Swapping side chains on a nanobody against RimM

The starting design is a 117-residue nanobody modelled against RimM, a bacterial ribosome maturation factor. Every structure here is computed, and every outcome comes from comparing predicted interfaces, with nothing measured.

Target sequence: MKKPDLQYLGKFIKLFSFKGELIMFSEVNPESLTNLESIFIDLNGSYIPYNTGYIKPHKKNNYRLQIKGINNEADAKYLLKKEIYISYDKKLNSKSEDIPFNIQKNFNVFNNNDFIGKVFSIINNNGQCVIEVQINSKMILIPLVNDFIEEINPKKEEIKMILPEGLLDL

Starting nanobody: QVQLVESGGGLVQAGDSLRLSCAASGRTDDILVMGWFRQAPGKERERVASIFLIIGRTDYADSVKGRFTISRDNAKRTLYLQMNTLKPEDTAVYYCAAIVRRPAQYWGQGTQVTVSS

Structure prediction before any mutation:
């Protein structure tokens, strides 16, 4: 039987409420944590499993946690400064990677059926997406909005667009 | 549709500063990208600076990097170009441009900037 590996998730940094809620510092995006049902807390070298009630964003890189069985401030105090781990078979992502389109680097970009270049990178700001496209020796930014998109074909790695005149000059 | 009106041009000495403004009106919520272009006599129009409003990213022509700053006041729907350490080679008509979601490009009428030695 294979023992589960543990991955570092974060650390409790302060109390949040008299009901035993705590603030965790973590570089993991909270949207990646929405289905997280259990954690391990390092208590003096012993990794003790706990079930979570909820995990909500509090501030940048801070999360408010309710832990089942920790229902008051006194119990929560024992967890301050303790490190939090999860099972190895969970994937953790830092920051949100919520890209609204099924695209990746190196997709071929077409404007009015003419190939213009490949996606070099994808810039996402809360679902508002811009792609960088390398055209010869230049990098061009293209807003990735529905009105400019004719088709995205992930299997062919293609983005077919109809761009407004002048966009490629910006 | 969007209307763009530039202002703030004029005659200045080399080393001076100017701030250009571009007031946008009409369907300004559709604007995705704005930029400044310039055209000197006998030359082709060239990009000076751009701002991608949906991500806040700016870009500059190499000839103006470190001297010019593009910015936007979203409440006033006004685009700015702060031009510092002006040189005679910056003499041109400066145009504001916008790209909107419904695929169209709009231009202002231009404002003259003249930099004397």
């Amino acid at each position: 039987m294979k023992k589960p590996d543990l991955q570092y998730l974060g650390k409790f940094i302060k109390l949040f409420s008299f009901k035993g809620e705590l603030i965790m510092f973590s570089e993991v995006n909270p949207e990646s944590l929405t289905n997280l049902e259990s954690i391990f807390i390092d208590l003096n070298g012993s990794y003790i499993p706990y079930n979570t009630g909820y995990i909500k964003p509090h501030k940048k890189n801070n999360y408010r946690l309710q832990i089942k069985g920790i229902n008051n401030e006194a119990d929560a105090k024992y967890l301050l400064k303790k490190e939090i781990y999860i099972s190895y078979d969970k994937k953790l992502n830092s920051k949100s990677e919520d890209i609204p389109f099924n695209i990746q680097k190196n997709f071929n970009v077409f404007n009015n059926n003419d190939f213009i270049g490949k996606v070099f990178s994808i810039i996402n700001n809360n679902g508002q997406c811009v792609i960088e496209v390398q055209i010869n020796s230049k990098m061009i930014l293209i807003p990735l909005v529905n009105d400019f998109i004719e088709e995205i074909n992930p299997k062919k790695e293609e983005i077919k667009m109809i761009l407004p005149e002048g966009l490629l000059d910006l | 549709q969007v209307q763009l009106v530039e202002s703030g041009g004029g005659l200045v000495q080399a080393g001076d500063s100017l701030r250009l403004s571009c007031a946008a009106s009409g369907r300004t919520d559709d604007i995705l990208v704005m930029g400044w272009f310039r055209q000197a006599p006998g030359k082709e129009r060239e990009r000076v600076a751009s701002i991608f409003l949906i991500i806040g990213r700016t870009d500059y022509a190499d000839s103006v990097k470190g001297r010019f700053t593009i910015s936007r006041d979203n409440a006033k729907r006004t685009l700015y170009l702060q031009m510092n350490t002006l040189k005679p080679e910056d003499t041109a008509v400066y145009y504001c441009a916008a790209i909107v979601r419904r695929p169209a490009q709009y231009w202002g009428q231009g404002t003259q900037v003249t930099v004397s030695s």

Numbering runs sequentially along each chain, with no antibody scheme. The nanobody's CDR1 lies against the target's Pro143, Val145 and Phe148. CDR2 covers strands carrying Ile123, Val130 and Leu141, while CDR3 reaches from Asp147 to Pro164 and Leu167. The target's last residue, Leu170, nestles among all three loops and the framework.

Trial 1. V33T and I55V alter the binder's Val33 in CDR1, which rests on the target's Pro143 and Leu170, and Ile55 in CDR2, which meets the target's Ile123 and Val130. The variant is predicted to bind more weakly than the starting design. It has no reliable placement, perhaps because one swap adds a hydroxyl to a greasy contact and the other shortens a side chain.

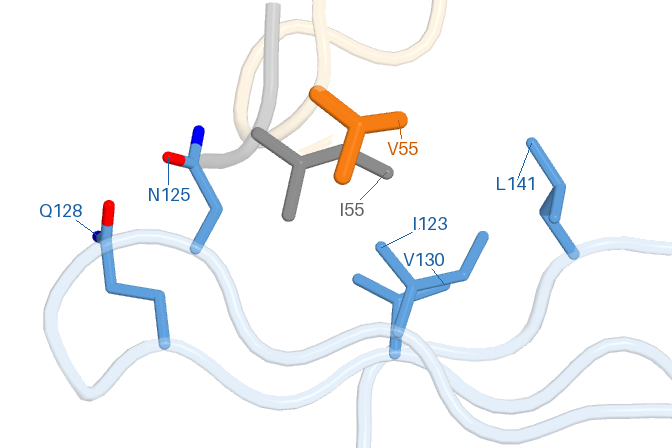
I55V beside the target's Ile123 and Val130, with the old side chain gray, the new one orange and target residues blue. Dashes in these pictures mark polar contacts in a single prediction; the text goes by what most predictions agree on, which may be fewer bonds.

Trial 2. G35W replaces CDR1's Gly35, which grazes the target's Leu170, and R101Y replaces CDR3's Arg101, which lies against the target's Val145 and Asp147. Predicted binding deteriorates sharply. The model finds no convincing pose. Tryptophan may not fit where glycine did, and tyrosine gives up a positive charge beside an aspartate.

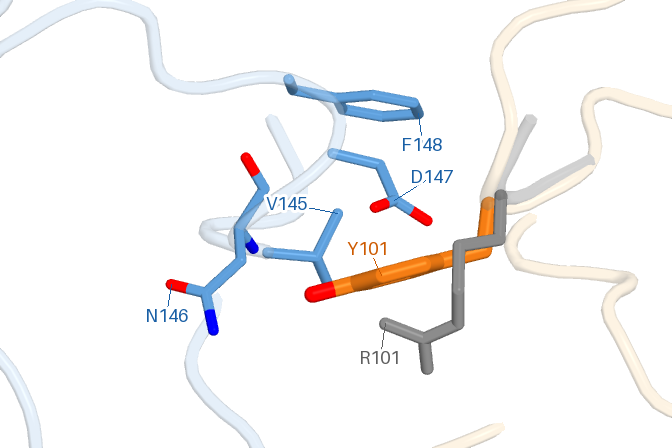
R101Y, laid onto the earlier pose, near the target's Val145 and Asp147.

Trial 3. V100F and R101H both fall in CDR3, where Val100 brushes the target's Phe148 and Arg101 contacts its Val145 and Asp147. Relative to the starting design, modelled binding drops a long way. The pose becomes uncertain. Histidine lacks arginine's reach and dependable charge, though the bulky phenylalanine could also be responsible.

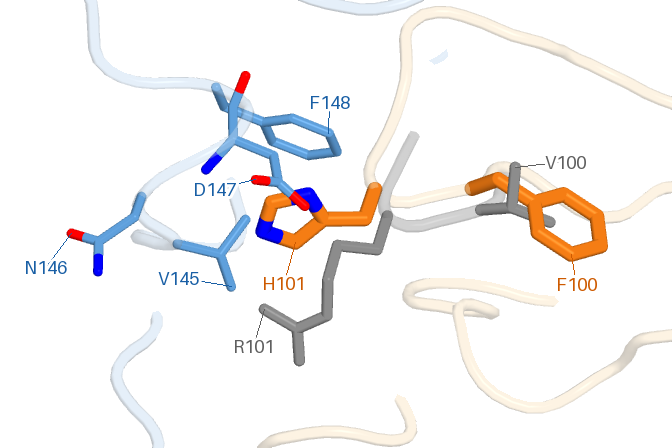
R101H and V100F, laid onto the earlier pose, by the target's Asp147 and Phe148.

Trial 4. F52M and I54H change CDR2. Phe52 sits on the target's Leu141 and Pro143, while Ile54 leans on the target's Gln128 and Val130 and hydrogen-bonds through its backbone to Asn125. The predicted verdict is a large loss. No clear arrangement emerges, possibly because histidine is too polar for this spot or methionine fits differently from a ring.

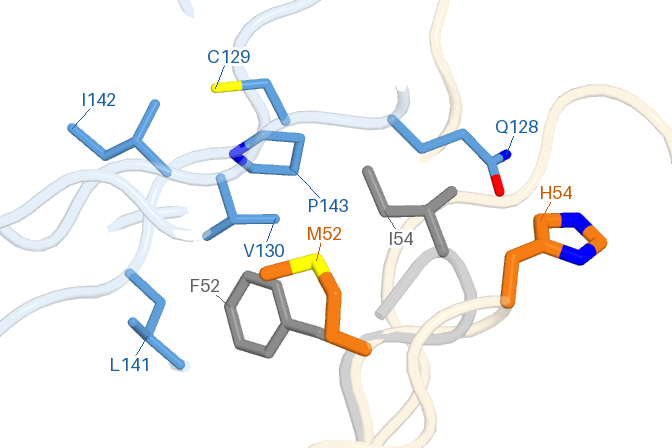
I54H and F52M, laid onto the earlier pose, near the target's Val130, Leu141 and Pro143.

Trial 5. V33I and F52N revisit the binder's Val33, on the target's Pro143 and Leu170, and Phe52, on the target's Leu141 and Pro143. Of the starting design and the variant, the better predicted binder is the variant. The pose shifts, and Ile33 adds the target's Leu167 to its contacts, while Asn52 keeps only Leu141. The binder's Ile55 also reaches Leu141, although its Phe37 leaves Asp169 and its Arg47 approaches the like-charged Lys138. Fuller hydrophobic packing at 33 is a plausible explanation, but neither swap is isolated. Both carry forward.

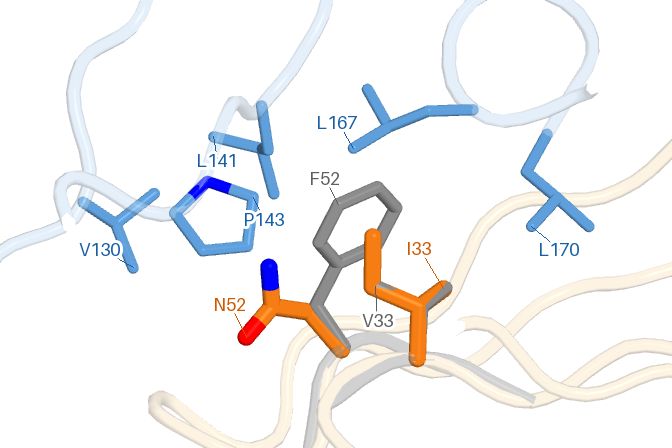
V33I and F52N near the target's Leu141, Pro143 and Leu167, with the old binder laid onto the new pose.

Trial 6. I54S replaces CDR2's Ile54, now against the target's Gln128, Val130 and Pro143. I99D replaces CDR3's Ile99, which touches the target's Pro164, Leu167 and Leu170. This variant is a far weaker predicted binder than the best design so far. It cannot be placed with confidence. Both swaps remove hydrophobic bulk, and burying aspartate among leucines is probably costly.

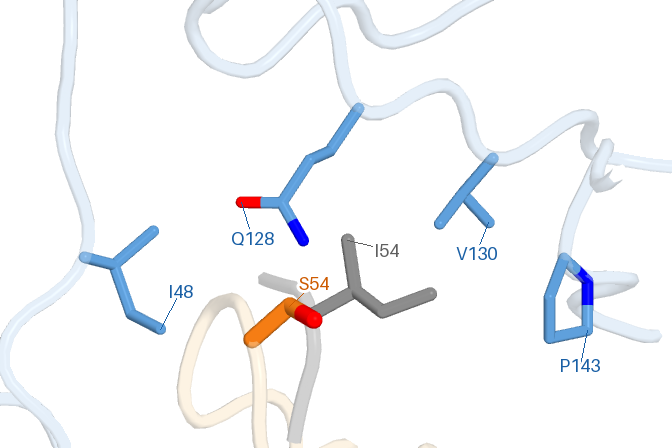
I54S, laid onto the earlier pose, by the target's Gln128, Val130 and Pro143.

Trial 7. I33V restores valine where the binder's Ile33 meets the target's Pro143, Leu167 and Leu170, and I54K changes the residue lying on the target's Gln128, Val130 and Pro143. Computed binding falls steeply. With no dependable pose, the likely suspects are reduced packing at 33 and a charge on a largely nonpolar surface at 54.

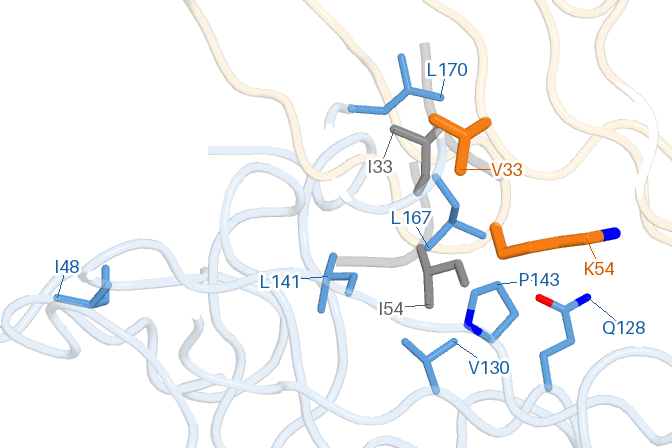
I33V and I54K with the target's Val130, Pro143, Leu167 and Leu170.

Trial 8. G56D changes CDR2's Gly56, which has no steady target contact, and A104E changes CDR3's Ala104, which skims the target's Pro164. Against the best design so far, predicted binding declines. Neither new acid gains a partner, and the binder's Arg101 loses the target's Asp147. Extra negative charge may be unwelcome near this acidic part of the target.

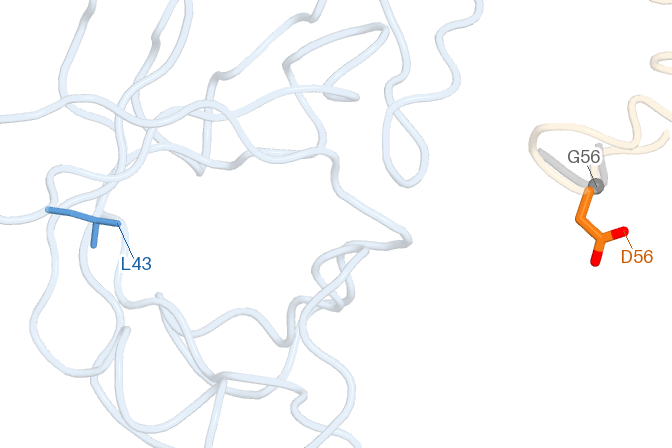
G56D with the target's Leu43.

Trial 9. S50G and I99T act around the target's Leu170, which touches the binder's Ser50 and Ile99. The latter also contacts the target's Pro164 and Leu167. The prediction is a heavy loss. The pose is left unresolved, perhaps because two smaller residues leave that leucine poorly enclosed.

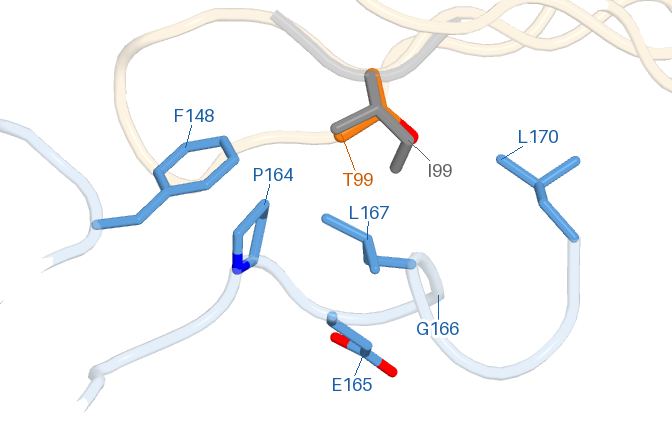
I99T, laid onto the earlier pose, near the target's Pro164, Leu167 and Leu170.

Trial 10. I51T and R57K return to CDR2. Ile51 makes no lasting target contact, while Arg57 forms a salt bridge with the target's Glu132 and rests on Leu141. Between this variant and the best design so far, the model prefers the existing design. Lys57 keeps both interactions and Thr51 stays clear of the target. The binder's Phe37 regains Asp169, but its Arg101 again loses Asp147. Contacts at the swapped positions do not explain the decline.

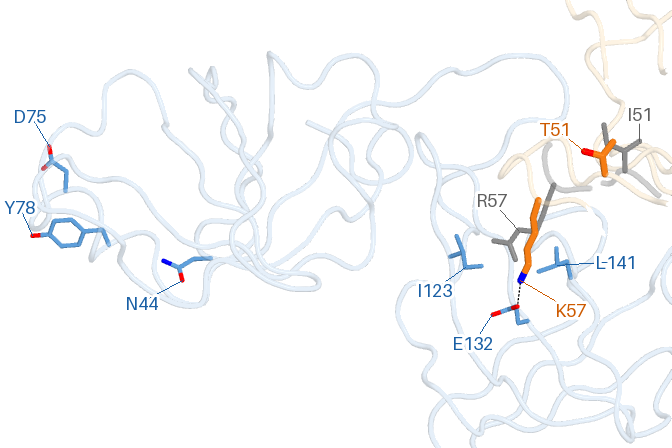
R57K and I51T with the target's Ile123, Glu132 and Leu141.

Trial 11. I51L changes that same noncontacting CDR2 residue, and R101L replaces the CDR3 arginine beside the target's Val145 and Asp147. The variant is expected to bind much more weakly than the best design so far. No trustworthy pose remains. A third replacement for Arg101 has now fared badly, suggesting that its charge matters, although each came with another swap.

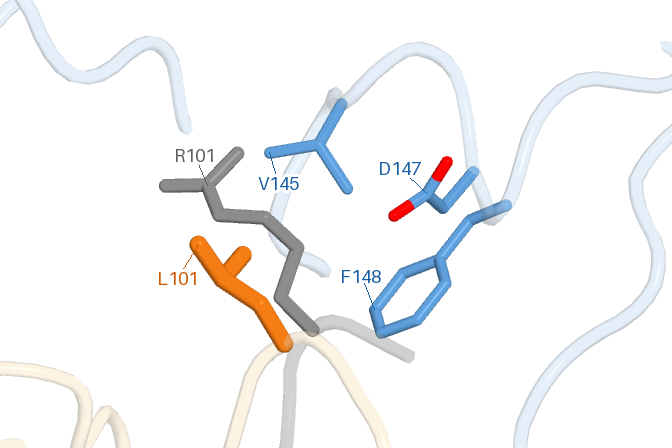
R101L beside the target's Val145, Asp147 and Phe148.

Trial 12. I55F and G56D alter neighbors in CDR2. Ile55 lies across the target's Ile123, Val130 and Leu141, while Gly56 has no regular partner. Modelled binding worsens greatly. The binder's placement is unclear. Isoleucine may fit these strands better than a rigid ring or the shorter valine of trial 1, but the aspartate could contribute too.

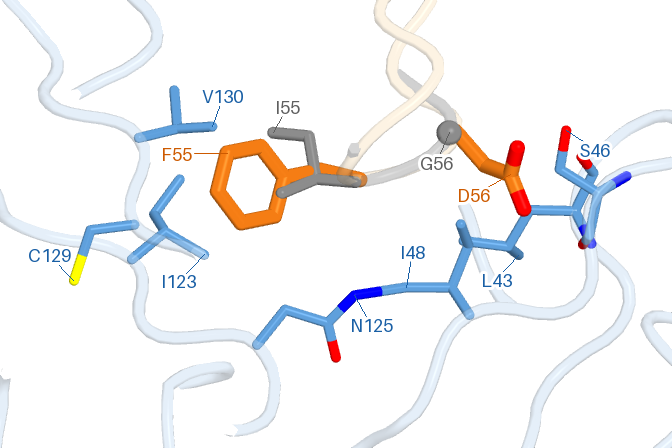
I55F and G56D, laid onto the earlier pose, near the target's Ile123, Asn125 and Val130.

Trial 13. D29W replaces CDR1's Asp29, which has no consistent target contact, and I54L replaces the CDR2 residue on the target's Gln128, Val130 and Pro143. Compared with the best design so far, predicted binding improves. The pose shifts, and Trp29 settles against the target's Lys3, Leu6, Tyr47 and Tyr85. The binder's Arg27 gains salt bridges to Asp42 and Glu83 and a hydrogen bond to Tyr47, while its Asn52 slips off Leu141. Leu54 preserves isoleucine's contacts, including the backbone bond to Asn125. The new CDR1 patch seems the likelier source of the gain, and both swaps are kept.

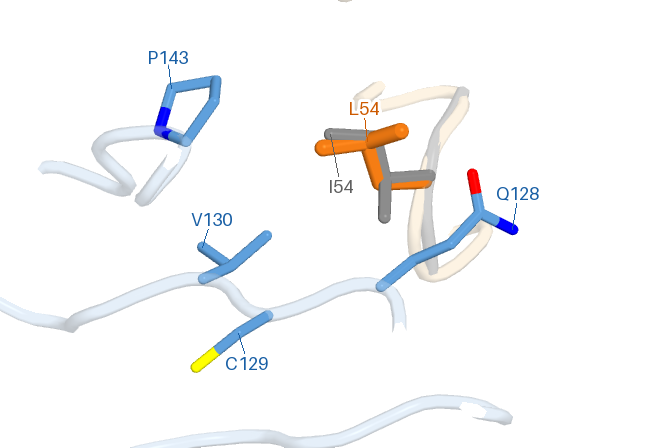
I54L by the target's Gln128, Val130 and Pro143, with the old binder laid onto the new pose.

Trial 14. S50R changes the binder's Ser50, which touches the target's Leu170 and hydrogen-bonds to its backbone. I99W enlarges the CDR3 residue on the target's Pro164, Leu167 and Leu170. The computed result is a large loss. Trp99 adds contact with the target's Gly166 and, like the binder's Gln105, bonds to the backbone of Glu165. However, Arg50 lacks serine's hydrogen bond, and the binder's Arg101 loses the salt bridge it had formed with Asp147. The added bulk may disturb interactions worth more than those it creates.

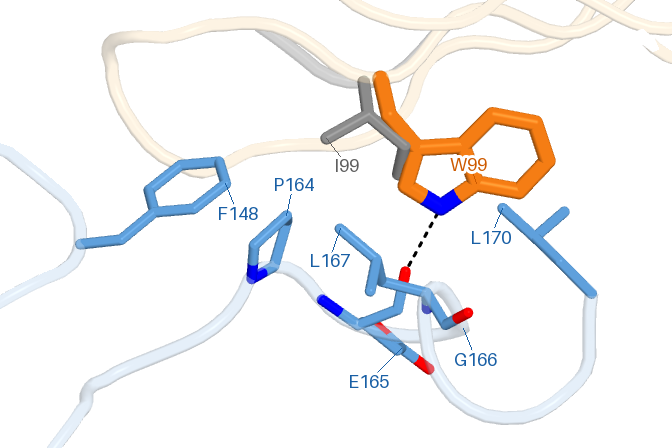
I99W among the target's Pro164, Glu165, Leu167 and Leu170.

Trial 15. G56D again changes the uninvolved CDR2 glycine, this time with Q105M in CDR3, where Gln105 rests on the target's Glu165. Of this variant and the best design so far, the variant is the stronger predicted binder. Met105 lies on the target's Gly166 and Leu170, and the binder's Ile99 gains Phe148, though its Asn74 loses Tyr88. Asp56 still has no steady partner, so methionine's nonpolar packing is the more likely cause. Both swaps stay.

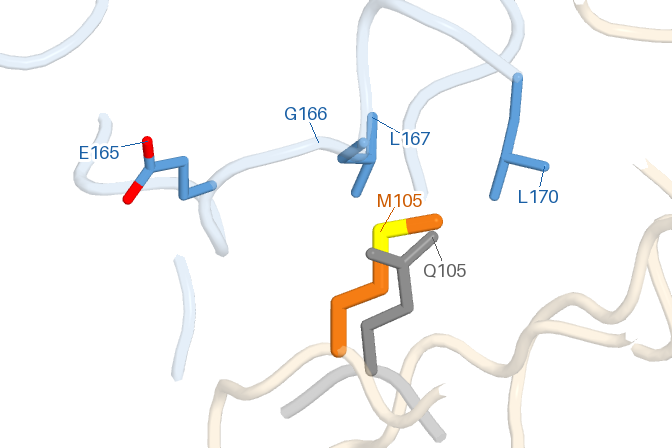
Q105M near the target's Glu165, Gly166 and Leu170.

Trial 16. G35E and N52S change two light contacts, the binder's Gly35 by the target's Leu170 and its Asn52 by the target's Val130 and Leu141. The variant is predicted to bind far less well than the best design so far. No firm pose is found. As with tryptophan earlier, position 35 may lack room for the side chain, though serine's part is unknown.

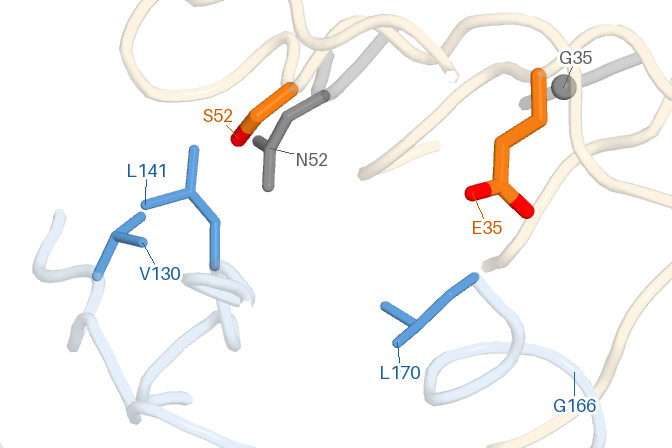
N52S and G35E with the target's Val130, Leu141 and Leu170.

Trial 17. D30K replaces CDR1's Asp30, which hydrogen-bonds to the target's Tyr85 and sits near the like-charged Glu83. N52L replaces the asparagine just reaching the target's Val130 and Leu141. Predicted binding deteriorates markedly. Locally, both look attractive: Lys30 forms salt bridges with the target's Asp42 and Glu83 and a hydrogen bond with Tyr47, and Leu52 contacts Val130, Leu141 and Pro143. Yet the binder's Arg57 loses its bridge to Glu132, and its Ile99 loses Phe148. Those losses may outweigh the gains, though the contacts hardly explain so large a drop.

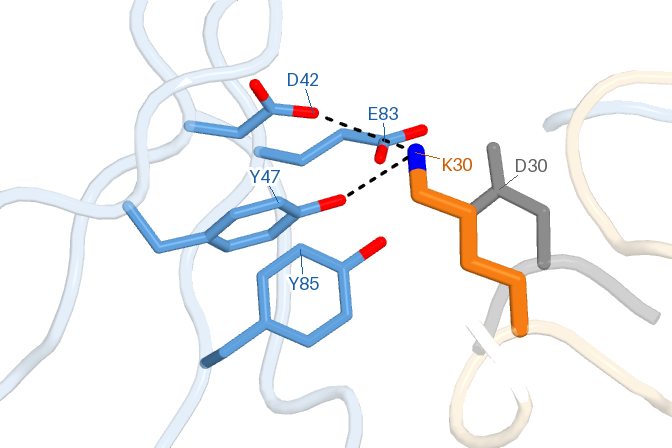
D30K with the target's Asp42, Tyr47, Glu83 and Tyr85.

The overall best is the design from trial 15, carrying D29W, V33I, F52N, I54L, G56D and Q105M. It is predicted to bind far better than the start, with moderate confidence in its interface.

Final nanobody: QVQLVESGGGLVQAGDSLRLSCAASGRTWDILIMGWFRQAPGKERERVASINLLIDRTDYADSVKGRFTISRDNAKRTLYLQMNTLKPEDTAVYYCAAIVRRPAMYWGQGTQVTVSS

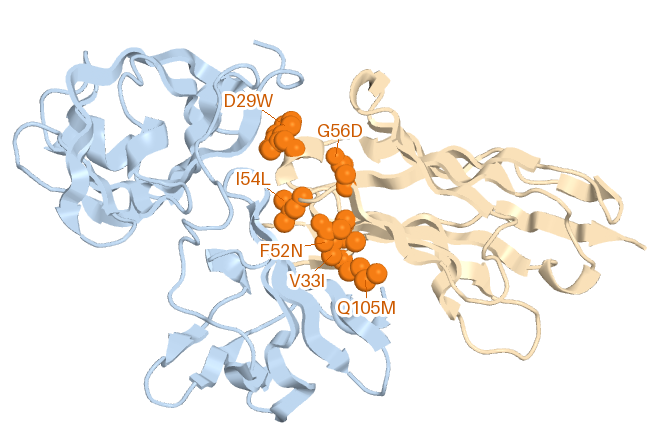
The final complex, with the target pale blue, the binder pale orange and side chains that differ from the start as orange spheres.

So what does this target want? The predictions favor a hydrophobic center, with the binder's Leu32, Ile33, Phe37, Ile99, Pro103 and Met105 covering the target's Pro143, Phe148, Pro164, Leu167 and Leu170. On the neighboring strands, they favor branched nonpolar side chains at binder positions 54 and 55. An aromatic at 29 extends the interface to the target's Tyr47 and Tyr85.

Around the edge, the predictions favor arginines facing target acids: Arg27 and Arg102 by Asp42 and Glu83, Arg57 by Glu132, and Arg101 by Glu27 and Asp147.

They argue against replacing the binder's Gly35 or Arg101, putting polar residues at 54 or 99, and adding bulk at 50, 55 or 99. Because every swap came in a pair, these are tendencies, and a new local contact seems worthwhile only when the rest of the modelled interface holds.